User: Which surface of the target does the binder cover? The target is a receptor L-domain protein from a Gemmatimonadota bacterium, and the binder is a nanobody, numbered sequentially.

Target: MRGIFELDVRSILPLLVALAGCGKDPVAPVVLEEGVVIASPADIAALRERGGAAYIIDGDLQIVGSSLVALKGLEGLRRVEGSVEIWFNDRLESLAGLEGLESVGAGLGPADASPPLPTPAAGKVAHVVEGLLIFENKALRSLEGLKNLASVNGGLALVRNEALTALTDMPHLVEIEGSVDIWFNDALQSLEGLHYLARVRDFLEVSGNGALQSLDGLRGISHVGADLIISNNALLPQSEVWAFAERMVAEGFAGAVIVGDNLAD

Starting binder: EVQLVESGGGLVQAGESLRLSCAASGSLDDFNYIGWYRQPPGKQREGVAAILNSGTTNYAESVKGRFAISKANAKNTVYLQMNSLRPEDTAVYYCKVSLEIYHYWGQGTQVTVSS

Modelled complex:
């Protein structure tokens, strides 16, 4: 097929390339070899100047304590090799600007292909120490901007985003190579947007979401690799939580099932 | 920072009882749940029992009716009462506290049940 692009019809070559494209490879993105901190529009502008139309961050992306309302100017970002941390952005209303983002984190090896794990060290262990971490963004109303996210090699954590009412469709996000933690998002009514998610490598935890009314957004889940925790969701019918847990067990889930303090019915 | 210390393990005969304790260095009032897990010889760690902050309990099917989890808030301690012990209950037992995105684990205590 590539040979057809060698025709002498130069004035229509852009069209022929598009039509004959059995997946022409794009130009490789620019690799930025350190982590990036964004606290202001000037930081976005500087990053855009360094990265151009398509780039990868070989490190963490931290958007922390900013006055940003949105993330316009980040459309060229394709992948973050480390974590994406979006913390304490009191005026951030959406993630618009991240539409180019396809991947967060480095790939991890296969779960449970290894010998039995050793006895854990005593002390503190976080579910989600890397991955996509969206924490305490008081004005964030949606995850608009994440529609093309296809890979999270680490956890997904949505914690205390008190204005978050809905997610966004993420049709390419089929697997989380870590835990999913959805905690204390006081206004979150639905998990729609996650309905293509089929596999969670570690824990699935949905706790303290006082406005959540349904688990229907998790209907695609067929694998959870560690524990299932669904508790303290005051408007979520307990019968729906048990039905979800029973389906998971019937499909081979073997972890701890920790449910309760949802809506009694 | 929470530190957890398990105690009460030991060697017992089948049919006997043990009570495990998990003492916490900090308050147990703000946790999501507290659990007991066990790792049998040569096997993966598995959940045994859990108690939510409300007092709601959950149990693995293999221990229902024989084990009981309870919490003494004034003592910052969680207990696992294990009755009618069987050889298959032989394992290292671990206490776990879940607090937001963090899990705190104890060192474990060995329980061995002879036939």

Model: It covers a face made largely of strands. The binder's CDR3 follows target residues G123 to H127 and reaches F135, R160 and W183, while CDR2 lies over I258 to D261. All structures and outcomes here are computed, not measured in an assay.

User: In the binder's CDR3, E100 forms a salt bridge with target R160 and touches W183, while H103 hydrogen-bonds to V125 and H127. Is E100S+H103L a weaker or stronger partner?

Model: Weaker, the prediction suggests. No reliable placement emerges, so lost polar contacts are only a possible cause.

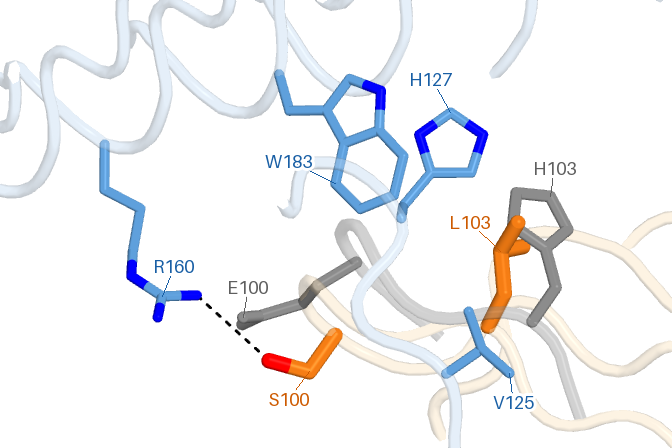
E100S+H103L near target V125, H127, R160 and W183, with old side chains gray, new ones orange and target residues blue. These views use one predicted model apiece and draw its polar contacts as dashes; some don't hold up in repeat predictions, and the text doesn't count them.

User: Binder S54, in CDR2, hydrogen-bonds to target D261, and S98, in CDR3, grazes E205. Does S54K+S98N enhance affinity?

Model: Yes, predicted affinity rises greatly, making this the incumbent. K54 rests against D261, while N98 touches W183 and hydrogen-bonds to E205, as does binder H103. The longer amide may bridge a gap serine cannot, but either change could be responsible.

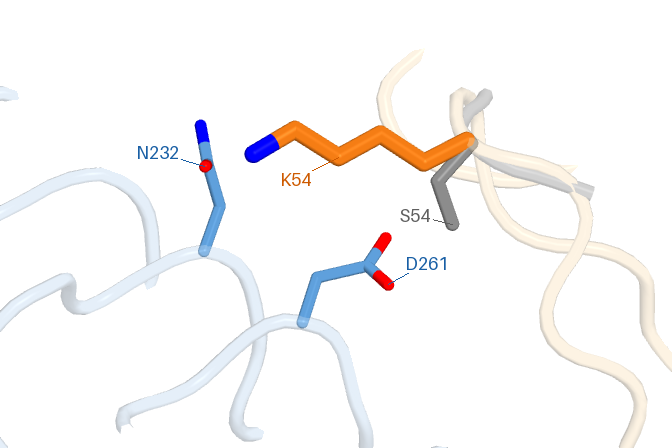
S54K beside target N232 and D261.

User: Binder I101, in CDR3, now contacts target F135, A157 and D181. Does I101Y weaken the interaction?

Model: Yes, severely in the model. No dependable pose emerges; perhaps the ring fits poorly with the loop as it stands.

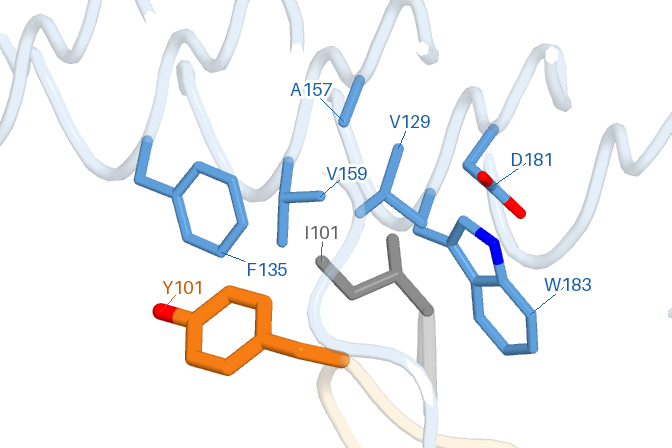
I101Y laid onto the earlier pose, near target F135, A157 and D181.

User: N98H+I101F changes that isoleucine and the asparagine bonded to target E205. Is association less stable?

Model: Yes, it is predicted to be less stable. The binder shifts, with F101 against F135 and W183, and H98 against H127. Losing the bond to E205 may contribute.

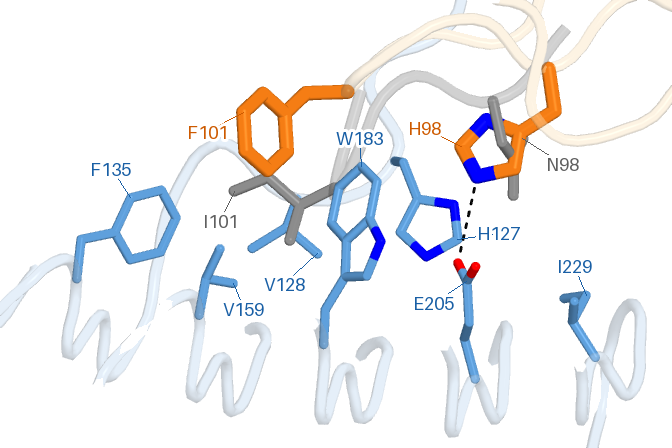
N98H+I101F among target H127, F135, W183 and E205.

User: Binder Y102 touches target V128, and I101 still meets F135. Is I101Y+Y102F a weaker or stronger partner?

Model: Much weaker, by prediction. Y101 contacts F135 and V159 and hydrogen-bonds to E136, but F102 only brushes W183. The salt bridges from binder K96 to D227 and E100 to R160 disappear, possibly outweighing the gain.

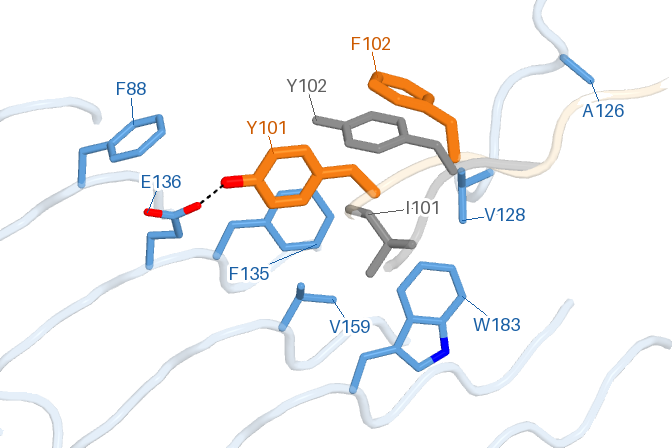
I101Y+Y102F near target V128, F135, E136 and W183, with the old binder laid onto the new pose.

User: L28I+I101Y pairs the same tyrosine with a change at a CDR1 leucine lacking steady target contact. Is affinity enhanced?

Model: No, computed affinity falls sharply. I28 makes no lasting contact either. Y101 reaches E136, but the binder moves, and E100 loses R160 while N98 loses E205. Accommodating the ring seems to cost neighboring contacts.

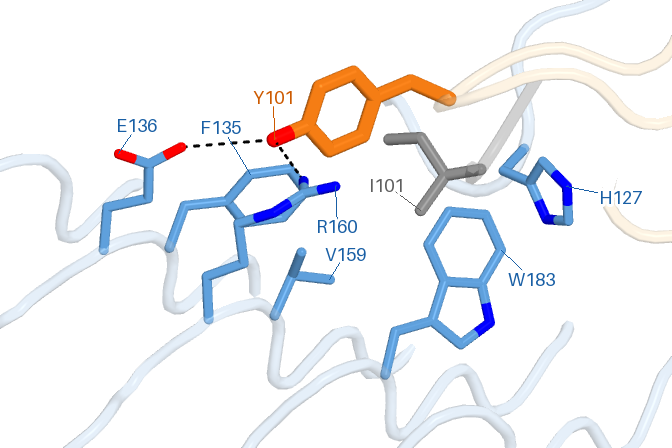
I101Y near target H127, F135 and E136, with the old binder laid onto the new pose.

User: E100P+I101Y replaces the glutamate paired with target R160 and the isoleucine against F135. Does it weaken the interaction?

Model: No, the modelled interaction tightens, and this becomes the incumbent. In a shifted pose, P100 nestles against R160, W183 and F184. Y101 touches F135 and V159, hydrogen-bonds to E136 and pairs its backbone with H127. Binder N32 gains a bond to E205, though K96 loses its salt bridge. Since every earlier tyrosine variant keeps E100, proline may shape the loop to accept the ring.

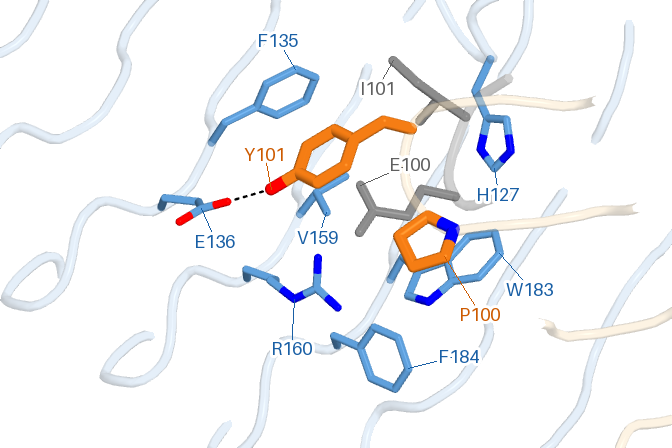
E100P+I101Y among target F135, E136, R160, W183 and F184.

User: Binder A50, in CDR2, touches target I258. Does A50M make association less stable?

Model: No, predicted stability improves, giving a new incumbent. M50 meets the same isoleucine, probably covering its nonpolar surface more fully, although binder Y37 no longer rests against D227.

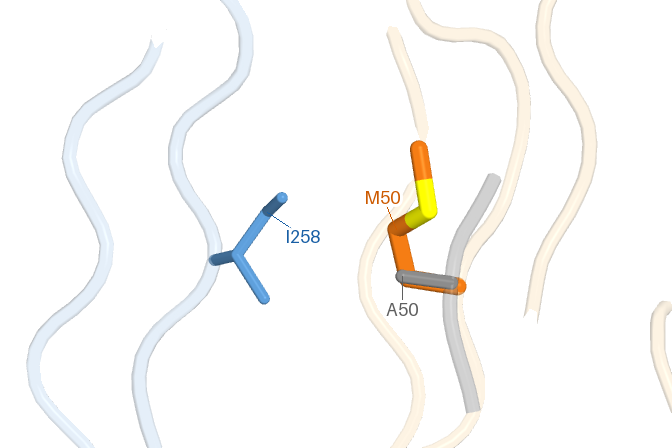
A50M beside target I258.

User: Binder D30, in CDR1, now forms a salt bridge with target R160 and touches F184; Y101 spans F135, E136 and V159. Is D30E+Y101Q a weaker or stronger partner?

Model: Far weaker, according to the model. E30 has no steady contact, and Q101 keeps only F135. Preserving charge or polarity seems insufficient when shape changes.

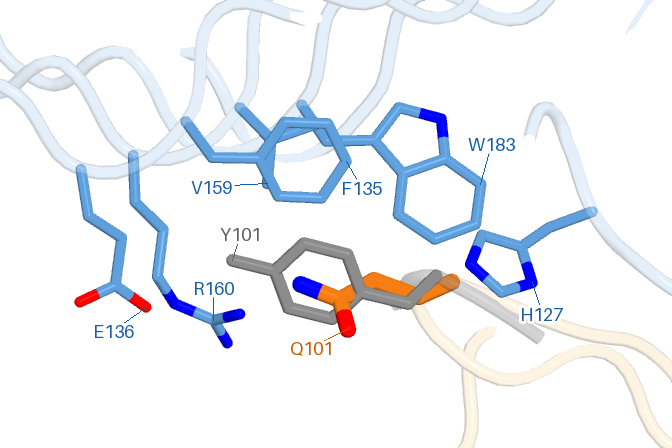
Y101Q near target F135, E136 and V159.

User: Binder N98 hydrogen-bonds to target H127 and E205, and P100 lies against R160, W183 and F184. Does N98S+P100H enhance affinity?

Model: No, expected affinity is greatly diminished. The binder cannot be placed with confidence, leaving shorter reach at 98 and a looser loop as conjectures.

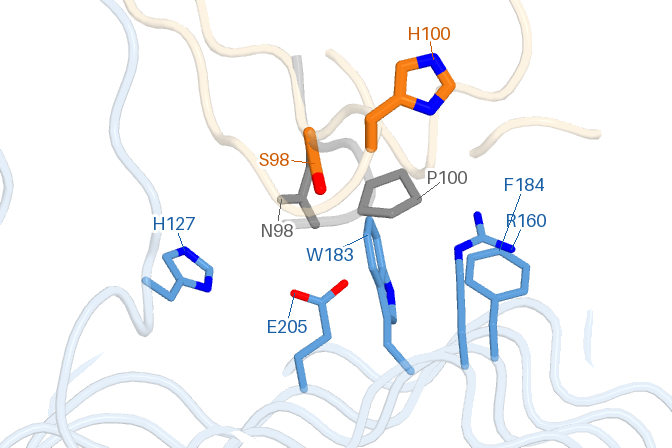
N98S+P100H near target H127, R160, W183 and E205.

User: K54Y+N98M alters the lysine against target D261 and that same asparagine. Does it weaken the interaction?

Model: Yes, heavily, in the prediction. The pose is uncertain. Methionine cannot reproduce the amide's hydrogen bonds, but the tyrosine may also matter.

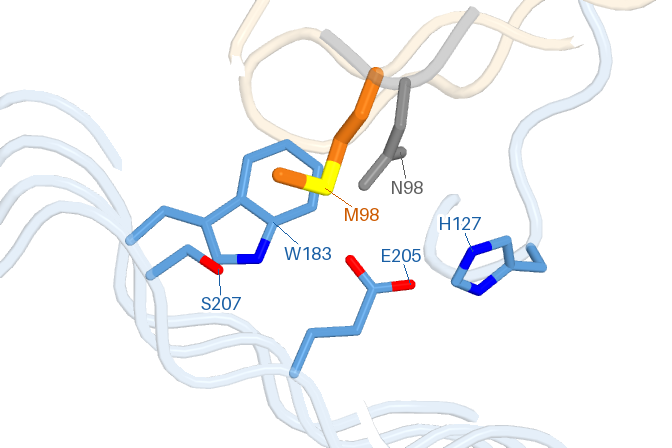
N98M near target H127, W183 and E205.

User: D30G+Y101P replaces the binder's partners for target R160 and E136. Is association less stable?

Model: Yes, computed stability drops steeply. The binder shifts and G30 scarcely reaches R160. P101 keeps F135 and V159 but loses the bonds to E136 and H127, plausibly because proline has neither a hydroxyl nor a backbone NH.

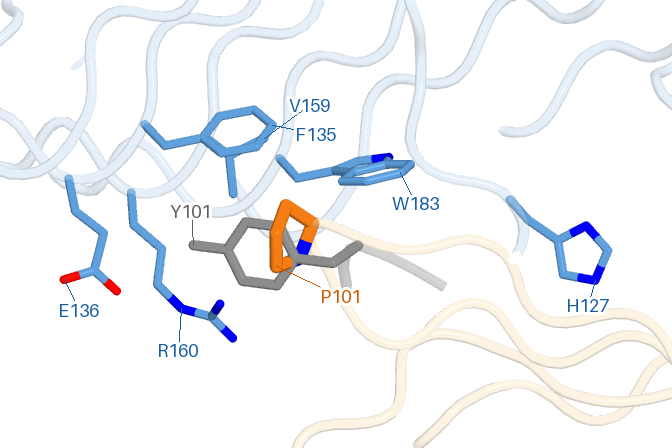
Y101P near target H127, F135, E136 and V159.

User: Binder N53, in CDR2, skims target D261, and P100 sits against R160, W183 and F184. Is N53Q+P100L a weaker or stronger partner?

Model: The model makes it much weaker. Q53 remains peripheral. L100 touches V159, W183 and F184, but the pose moves and D30 loses R160 and F184. Nonpolar character alone may not substitute for proline's ring.

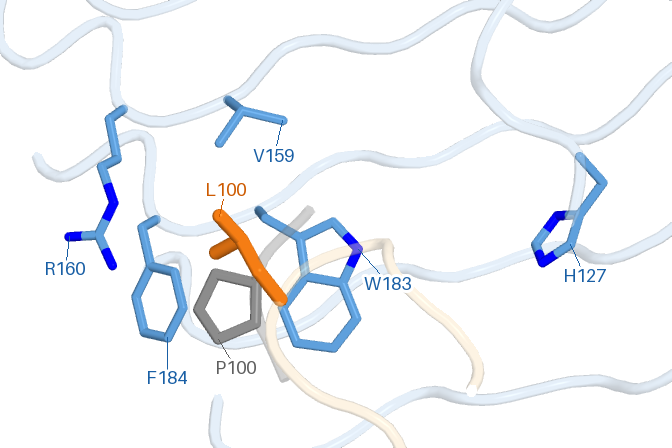
P100L among target V159, R160, W183 and F184.

User: D30G+P100N changes two binder residues that contact target R160 and F184. Is affinity enhanced?

Model: No, predicted affinity is far lower. No convincing arrangement emerges, perhaps because that patch loses both a complementary charge and a compact nonpolar partner.

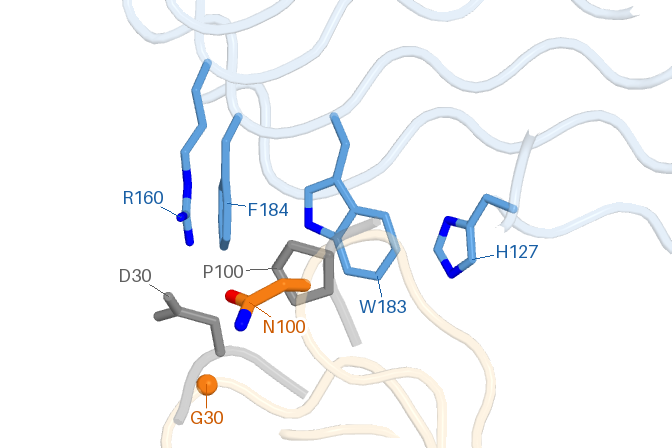
D30G+P100N laid onto the earlier pose, near target R160, W183 and F184.

User: Y101F removes just the binder hydroxyl directed at target E136. Does it weaken the interaction?

Model: Yes, the predicted weakening is large. F101 keeps F135 and V159 but leaves E136 for L133 and A157, and its backbone pairs with V129 instead of H127. Binder D30 also loses R160. The hydroxyl probably holds the loop in register.

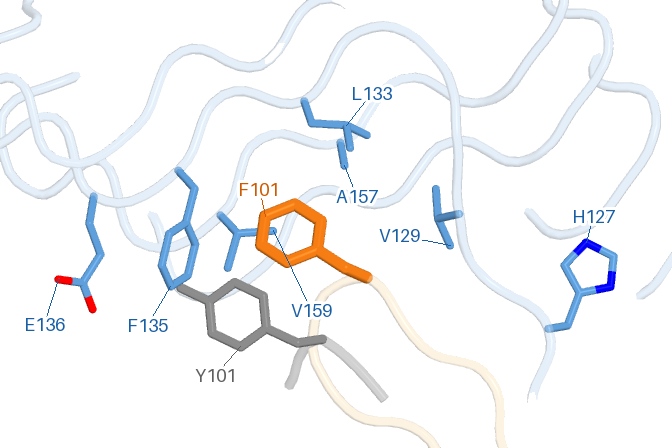
Y101F among target V129, L133, F135 and E136.

User: Binder K54 contacts target D261, while Y102 lies along K124 to A126 and bonds to H127 through its backbone. Does K54L+Y102W make association less stable?

Model: Yes, modelled stability declines. L54 keeps the D261 contacts, and W102 keeps K124 to A126 but loses the H127 bond. That loss, or removing a positive charge near D261, could explain it.

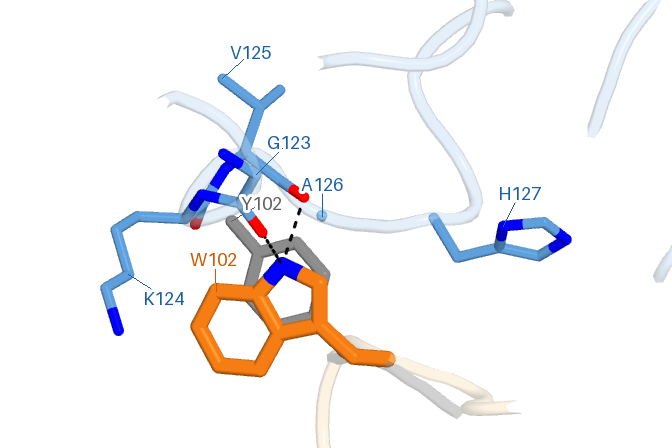
Y102W along target K124 to H127.

User: Which design is best overall?

Model: The incumbent, carrying A50M+S54K+S98N+E100P+I101Y. It is predicted to bind far better than the start, with a confidently modelled interface.

Final binder: EVQLVESGGGLVQAGESLRLSCAASGSLDDFNYIGWYRQPPGKQREGVAMILNKGTTNYAESVKGRFAISKANAKNTVYLQMNSLRPEDTAVYYCKVNLPYYHYWGQGTQVTVSS

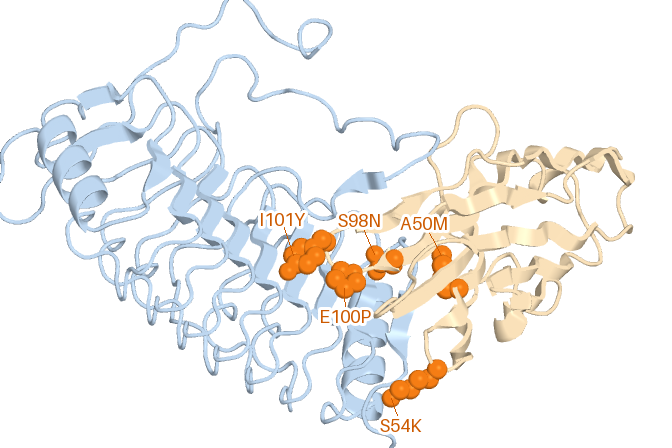
The final complex, target pale blue and binder pale orange, with side chains that differ from the start as orange spheres.

User: What does this target want from a binder?

Model: The predictions favor a CDR3 that pairs its backbone with target G123, V125 and H127. They favor tyrosine at binder 101, its ring against F135 and V159 and its hydroxyl at E136, but only alongside proline at 100, against W183 and F184. Methionine at 50 suits target I258. With less certainty, since none is changed alone, they favor aspartate at 30 for R160, asparagine at 98 for H127 and E205, and lysine at 54 near D261.

They disfavor tyrosine at 101 beside glutamate at 100, removing that tyrosine's hydroxyl once proline is present, and paired changes that replace P100, N98 or D30.